The target is the plasmid maintenance system killer protein from Bacteroidota.

Target sequence: MIEKFKHKGLKLYWTKGDSSKIPSEMLVKVRLILDLLDNVEAVPQDFEPFKNLRIHPLKGDLKGFWSLDVTGNYRIVFKFEDKNAYEIDLIDTH

Starting antibody Fv, with each chain numbered sequentially: VH: QVQLVQSGAEVKKPGASVKVSCKASGYISPDDFAHWVRQAPGQGLEWMGYIIPGMRLTKYNEKFKGKATMTSDTSASTAYMELSSLRSDDTAVYYCARITLLEPTMVYWGQGTTVTVSS VL: DIVMTQSPSTLSASVGDRVTITCKASQSISIYLAWYQQKPGKAPKLLISDASTLQSGVPSRFSGSGSGTEFTLTISSLQPDDFATYFCQQYLTTPYTFGQGTKLEIK

In silico complex, binder last:
Amino acid sequence: MIEKFKHKGLKLYWTKGDSSKIPSEMLVKVRLILDLLDNVEAVPQDFEPFKNLRIHPLKGDLKGFWSLDVTGNYRIVFKFEDKNAYEIDLIDTH
Amino acid sequence: QVQLVQSGAEVKKPGASVKVSCKASGYISPDDFAHWVRQAPGQGLEWMGYIIPGMRLTKYNEKFKGKATMTSDTSASTAYMELSSLRSDDTAVYYCARITLLEPTMVYWGQGTTVTVSS
Amino acid sequence: DIVMTQSPSTLSASVGDRVTITCKASQSISIYLAWYQQKPGKAPKLLISDASTLQSGVPSRFSGSGSGTEFTLTISSLQPDDFATYFCQQYLTTPYTFGQGTKLEIK
Repeated sequence: MIEKFKHKGLKLYWTKGDSSKIPSEMLVKVRLILDLLDNVEAVPQDFEPFKNLRIHPLKGDLKGFWSLDVTGNYRIVFKFEDKNAYEIDLIDTH
Repeated sequence: QVQLVQSGAEVKKPGASVKVSCKASGYISPDDFAHWVRQAPGQGLEWMGYIIPGMRLTKYNEKFKGKATMTSDTSASTAYMELSSLRSDDTAVYYCARITLLEPTMVYWGQGTTVTVSS
Repeated sequence: DIVMTQSPSTLSASVGDRVTITCKASQSISIYLAWYQQKPGKAPKLLISDASTLQSGVPSRFSGSGSGTEFTLTISSLQPDDFATYFCQQYLTTPYTFGQGTKLEIK
């Protein structure tokens, strides 16, 4: 289940359908990834079928986060505990 | 190329249930979505929901929550939709459709399954 | 839910006519709109995706335009094979929603 967003634009998009803070070219893939996050029960296991999302844990300053590829250098990162996704953020890795 | 073949027409009485199948041939990615769409006689199209066959992950249109149950069997390349507690207004053609993750438009459609509910 | 309002509901036209069908979304859907053609007893067929991208194998007399909340499907010179029902559909967010349809009939 999605519990909490760090990124305000993702929150607006998920809760109100307001896409104004998300680059238009990634809107559909972002929505699909959020649908996955709302329904997964185990990470990374439930993402194993989705090779193009390249689920992996992060290190350093983002230790404890998982990363999913969106498009180009954009990633959705999140923490996961007790079947809930939280601190969900959209980052540009340029 | 993907072909979707649905199970045959069903005639049911009110209160019964029905399970419609949708078998895919050709390449199926684990991240493909199986969508279900209904069309009542002389009416438009209604999106019912989707399942991701590889994950058993479902998203329902709230209108059909409790009415429809979507499942899949990835080893058989088959998606299923079960309708419970059938009523006469559940009479419709039920379509399956498939998309890829990157293109959510419904390019591949099954032939449709007619479900008739009559007393 | 995003409501898709399609007009007209019925359109009578002759072979060779130019016809236009409109679709309005209750909120912006950017370009995430598809057009489908459906003939009696058959599944819908995708004509146009992303508001204006013609699907492979669809005749060039079909075109789509629009963004945001207003969209059009145009058939530049109507052919006998084009008499069918047409639906628009948004796919920005769930539940995905269709217009109520436009039945294109021979005059």

All structures and binding effects described here are computed, not measured.

## Mutant 1: heavy Tyr50His

Heavy Tyr50His is predicted to weaken binding relative to the starting design, which remains the running best. In CDR-H2, the tyrosine hydrogen-bonds to target Asp35. The shorter histidine may not reach that carboxylate, though the mutant cannot be placed reliably enough to tell.

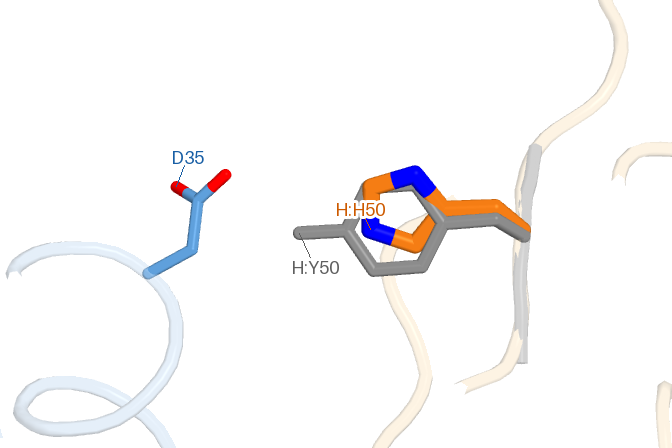
Heavy Tyr50His overlaid on the earlier pose, with the old side chain gray, the new one orange and target Asp35 blue. These views use one predicted model apiece and draw its polar contacts as dashes; the description keeps to bonds found in a majority of the models.

## Mutant 2: light Thr93Leu

Predicted affinity rises with light Thr93Leu, making this the running best. The CDR-L3 threonine only grazes target Arg31, whereas leucine rests against target Tyr13. A longer, nonpolar side chain probably helps by covering part of that aromatic ring.

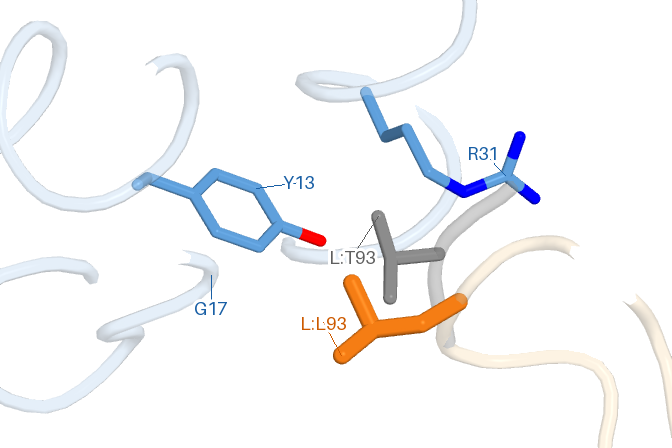
Light Thr93Leu with target Tyr13, Gly17 and Arg31.

## Mutant 3: heavy Phe33Tyr

Heavy Phe33Tyr is strongly disfavored by the calculation and is dropped. The CDR-H1 phenylalanine makes a hydrophobic contact with target Leu32. Tyrosine adds only a hydroxyl, and with the mutant's pose uncertain, the contacts do not explain so large a loss.

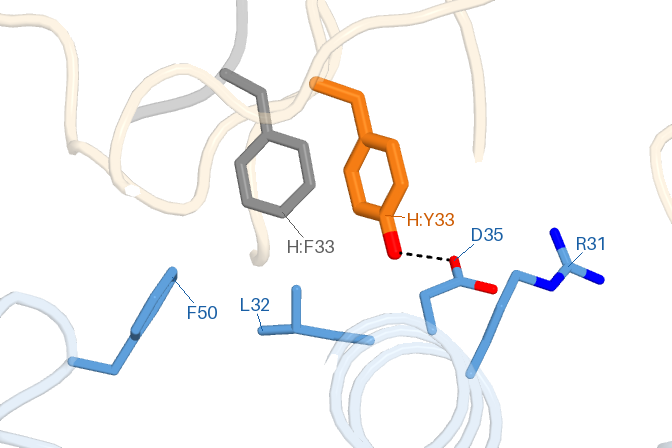
Heavy Phe33Tyr with target Arg31, Leu32, Asp35 and Phe50.

## Mutant 4: light Tyr32Ala and Leu92Phe

With light Tyr32Ala and Leu92Phe together, predicted affinity falls sharply, and neither is kept. Light Tyr32, in CDR-L1, lies against target Leu27 and Val28 and hydrogen-bonds to the backbone of target Ser24 and Glu25. Light Leu92, in CDR-L3, also meets Leu27, while its backbone hydrogen-bonds to target Arg31.

The mutant has no dependable pose. Alanine may leave the hydrophobic patch uncovered, or phenylalanine may crowd it, but the effects cannot be separated.

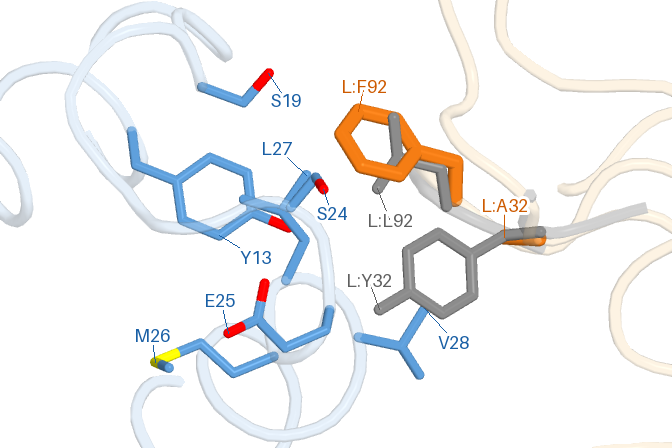
Light Tyr32Ala and Leu92Phe overlaid on the earlier pose, with target Tyr13, Ser19 and Ser24 through Val28.

## Mutant 5: heavy Lys59Tyr and light Ser30Asn

Pairing heavy Lys59Tyr with light Ser30Asn is predicted to diminish binding greatly, so the running best stands. The CDR-H2 lysine lies against target Asp35 and forms a salt bridge with it, while the CDR-L1 serine just brushes target Ser24. The new contacts are uncertain, and this pair alone cannot show which edit is responsible.

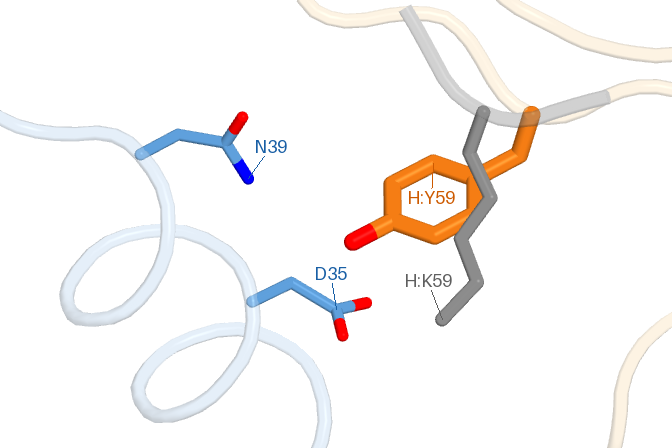
Heavy Lys59Tyr in the double mutant, with target Asp35 and Asn39.

## Mutant 6: heavy Lys59Tyr

On its own, heavy Lys59Tyr also lowers predicted affinity steeply and is discarded. It is therefore enough to cause a large loss without the light chain edit. No reliable pose emerges, but a neutral tyrosine cannot form the salt bridge to target Asp35, which is the likely cost.

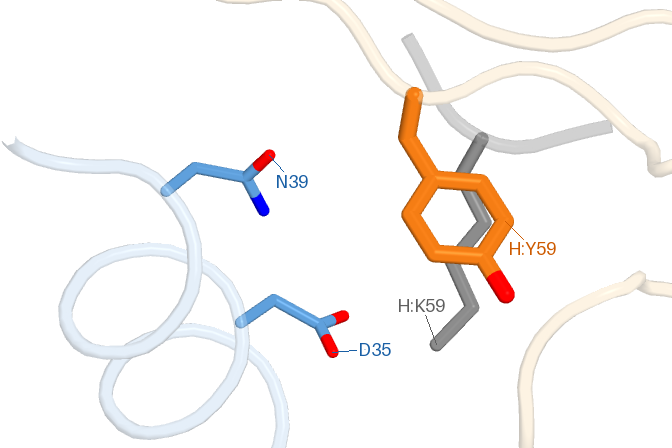
Heavy Lys59Tyr alone, with target Asp35 and Asn39.

## Mutant 7: heavy Pro30Gly and light Ser30Thr

Heavy Pro30Gly with light Ser30Thr leaves predicted affinity about level, and neither carries forward. In CDR-H1, glycine gives up most of proline's contact with target Pro49. Threonine trades a faint touch on target Ser24 for one on Leu27, and light Leu93 loses its packing against target Tyr13. The contacts do not explain why these losses cost so little.

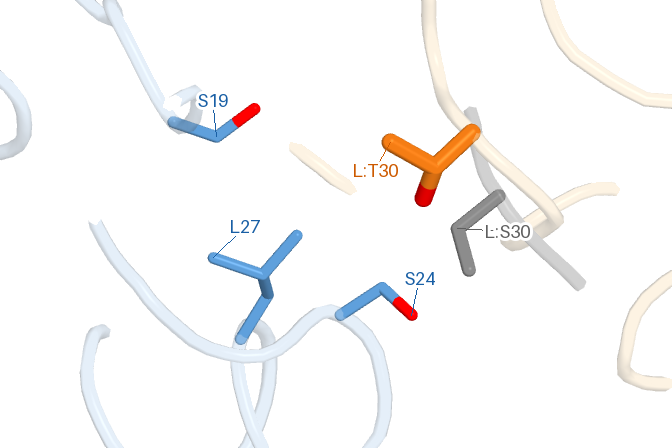
Light Ser30Thr with target Ser19, Ser24 and Leu27.

## Mutant 8: light Ser30Asp

Light Ser30Asp is predicted to weaken binding substantially and is set aside. The serine hardly meets target Ser24, so there is little contact to lose. Aspartate's negative charge may instead repel nearby target Glu25, a tentative reading without a trustworthy pose.

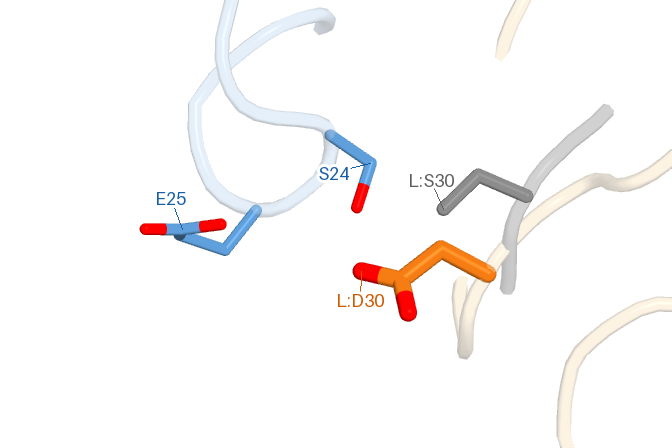
Light Ser30Asp with target Ser24 and Glu25.

## Mutant 9: heavy Leu57Met and Leu102Glu

Heavy Leu57Met and Leu102Glu are together predicted to boost binding greatly, and both join the running best. In CDR-H2, Leu57 contacts only target Asn39, while the longer, flexible methionine also reaches Asp35 and Leu36. In CDR-H3, Leu102 sits against target Asn52, whereas glutamate forms a salt bridge with target Lys29. The broader packing, the charge pair or both could account for the gain.

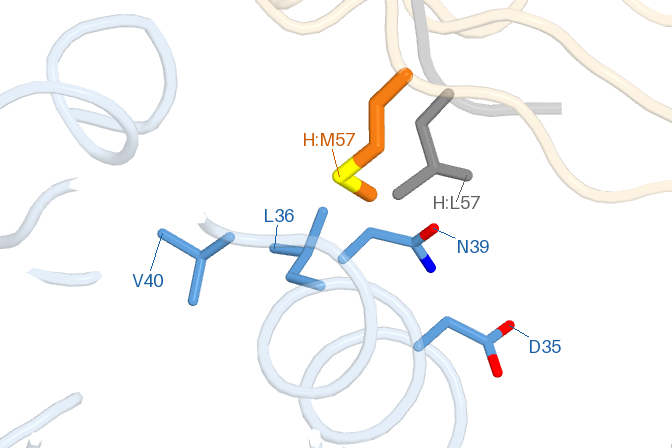
Heavy Leu57Met with target Asp35, Leu36, Asn39 and Val40.

## Mutant 10: heavy Tyr50Leu and Leu101Phe

Predicted affinity decreases when heavy Tyr50Leu is combined with heavy Leu101Phe, so both are dropped. Leu50 loses the hydrogen bond to target Asp35 and finds no stable contact. In CDR-H3, Phe101 keeps leucine's contacts with target Leu32, Phe50 and Leu53 and adds Lys29 and Leu36. Heavy Glu102 also picks up target Asn52.

The lost hydrogen bond may outweigh the added packing, which would agree with mutant 1, though the bulkier ring could itself fit poorly.

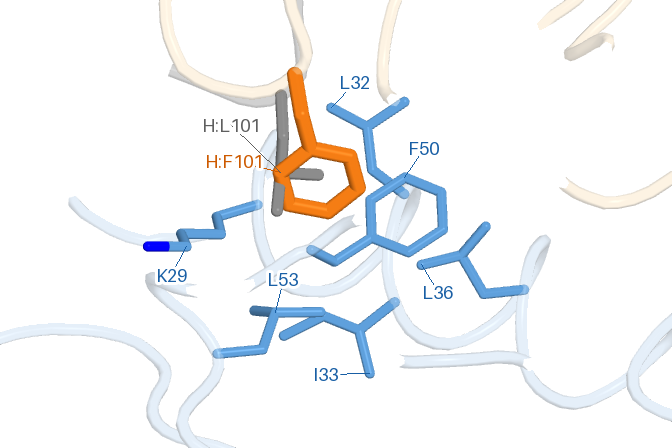
Heavy Leu101Phe with target Lys29, Leu32, Ile33, Leu36, Phe50 and Leu53.

## Mutant 11: light Tyr32Val

Light Tyr32Val is favored by the calculation and enters the running best. Valine gives up the hydrogen bonds to the backbone of target Ser24 and Glu25 but still covers Leu27 and Val28. Meanwhile, light Leu92 gains contacts with target Tyr13 and Ser19. A compact hydrophobic side chain seems sufficient here and may let the neighboring loop settle closer.

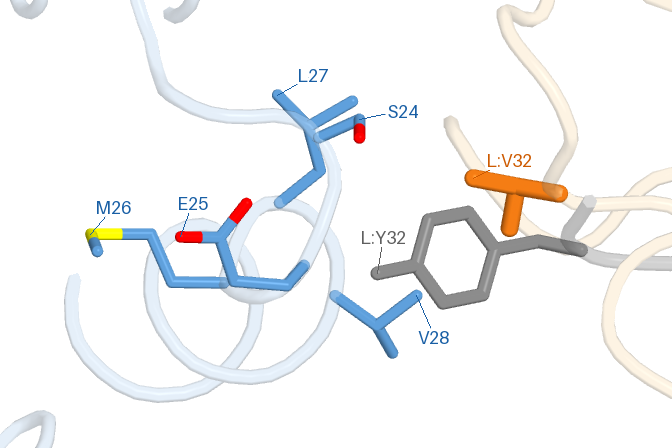
Light Tyr32Val with target Ser24 through Val28.

## Mutant 12: heavy Phe33Tyr

Made in the current running best, heavy Phe33Tyr leaves predicted affinity essentially unchanged and is not adopted. Phenylalanine now contacts target Leu32 and Phe50, while tyrosine keeps only Leu32. Heavy Tyr50 also loses its hydrogen bond to target Asp35, and heavy Met55 its contact with target Asp46.

These losses do not explain the neutral result. The contrast with mutant 3 suggests that an edit's effect depends on the surrounding sequence.

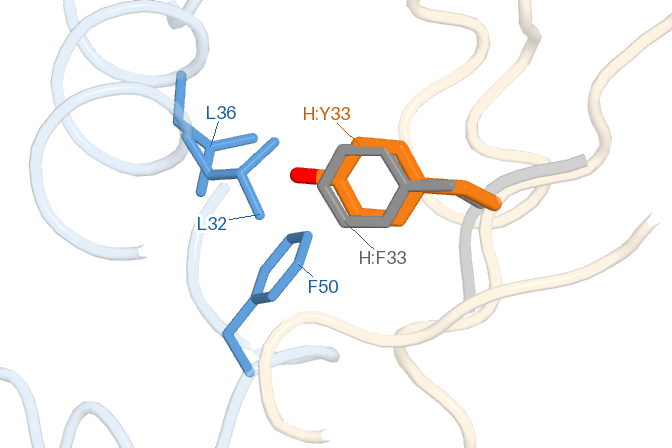
Heavy Phe33Tyr with target Leu32, Leu36 and Phe50.

## Mutant 13: light Leu93Tyr

Predicted affinity falls steeply with light Leu93Tyr, so leucine stays. Tyrosine retains the contacts with target Tyr13 and Gly17 and adds a hydrogen bond to the Gly17 backbone, but light Leu92 loses touch with target Ser19. The larger ring may displace the loop, although the contacts alone do not account for the size of the drop.

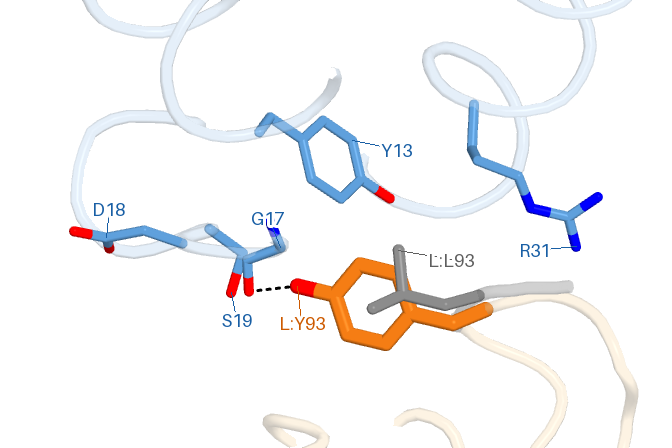
Light Leu93Tyr with target Tyr13, Gly17, Asp18, Ser19 and Arg31.

## Mutant 14: heavy Pro30Met and Met57Leu

The calculation disfavors heavy Pro30Met with heavy Met57Leu, leaving the running best in place. Met30 only skims target Pro49, where proline sits snugly. Leucine at heavy 57 keeps target Asn39 but loses Leu36. Thinner packing at either site could be the cause.

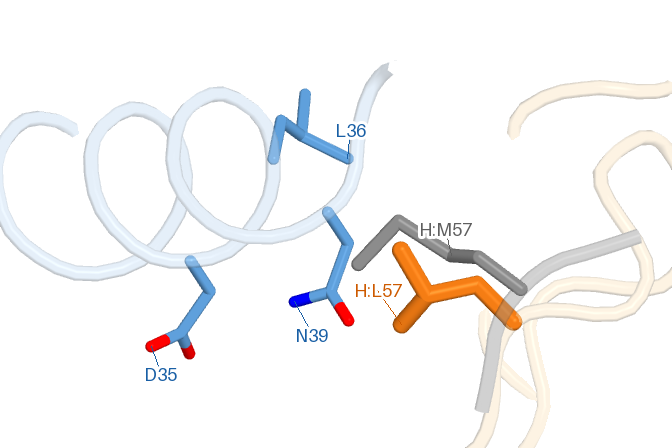
Heavy Met57Leu with target Asp35, Leu36 and Asn39.

## Mutant 15: heavy Gly54Glu

Heavy Gly54Glu makes little difference to predicted binding and is not kept. In CDR-H2, glutamate turns glycine's glancing contact with target Pro49 into fuller packing, while heavy Met55 loses target Asp46. The two changes may offset each other.

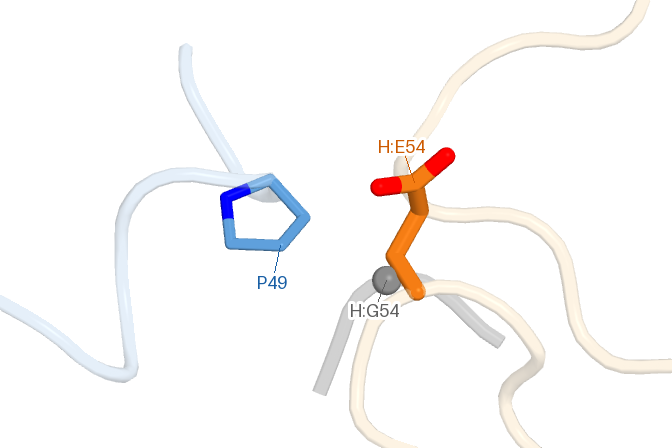
Heavy Gly54Glu with target Pro49.

## Mutant 16: light Tyr91Gln

Light Tyr91Gln is predicted to diminish binding, so tyrosine remains. This CDR-L3 residue leans on target Val28, and its backbone hydrogen-bonds to target Arg31. Glutamine scarcely reaches Val28, and the bond disappears. Elsewhere, heavy Glu102 gains target Asn52 and heavy Met55 loses target Asp46. The ring probably supplies hydrophobic cover and helps position the backbone.

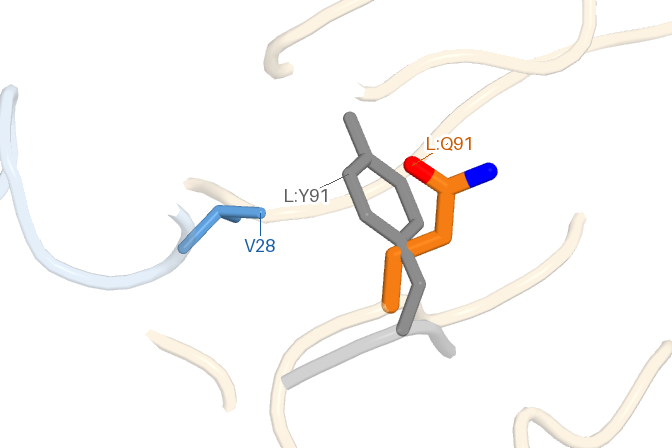
Light Tyr91Gln with target Val28.

## What the predictions favor

The best design overall is mutant 11, which carries heavy Leu57Met and Leu102Glu with light Tyr32Val and Thr93Leu. It is predicted to bind far more strongly than the start, with a confidently modelled interface.

Final sequence: VH: QVQLVQSGAEVKKPGASVKVSCKASGYISPDDFAHWVRQAPGQGLEWMGYIIPGMRMTKYNEKFKGKATMTSDTSASTAYMELSSLRSDDTAVYYCARITLEEPTMVYWGQGTTVTVSS VL: DIVMTQSPSTLSASVGDRVTITCKASQSISIVLAWYQQKPGKAPKLLISDASTLQSGVPSRFSGSGSGTEFTLTISSLQPDDFATYFCQQYLLTPYTFGQGTKLEIK

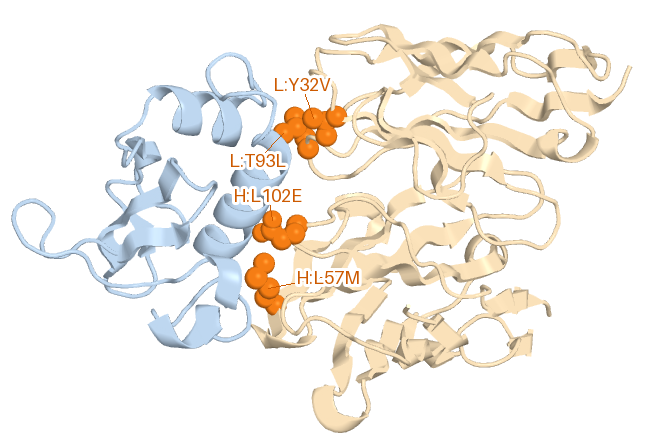
The final complex, with the target pale blue, the binder pale orange and the side chains that differ from the start as orange spheres.

The predictions favor hydrophobic cover over target Leu32, Leu36, Phe50 and Leu53, supplied by heavy Phe33, Ile52, Met55, Met57 and Leu101. Around this patch they favor matched polar partners: a positive heavy Lys59 and a hydrogen-bonding heavy Tyr50 for target Asp35, and a negative heavy Glu102 for target Lys29. Heavy Met57 and Glu102 are supported as a pair, since neither is tested alone.

On the light chain, they favor compact Val32, aromatic Tyr91 and aliphatic Leu92 over target Leu27 and Val28, with Leu93 against target Tyr13. Target Arg31 hydrogen-bonds to light Tyr96 and the backbones of light Tyr91 and Leu92.

The calculations argue against replacing the partners of target Asp35, or placing aspartate at light 30, glutamine at light 91 or a bulky tyrosine at light 93. Tyrosine at heavy 33 is neutral at best. An added contact does not by itself raise predicted affinity, so each side chain is best judged together with its effect on its neighbors.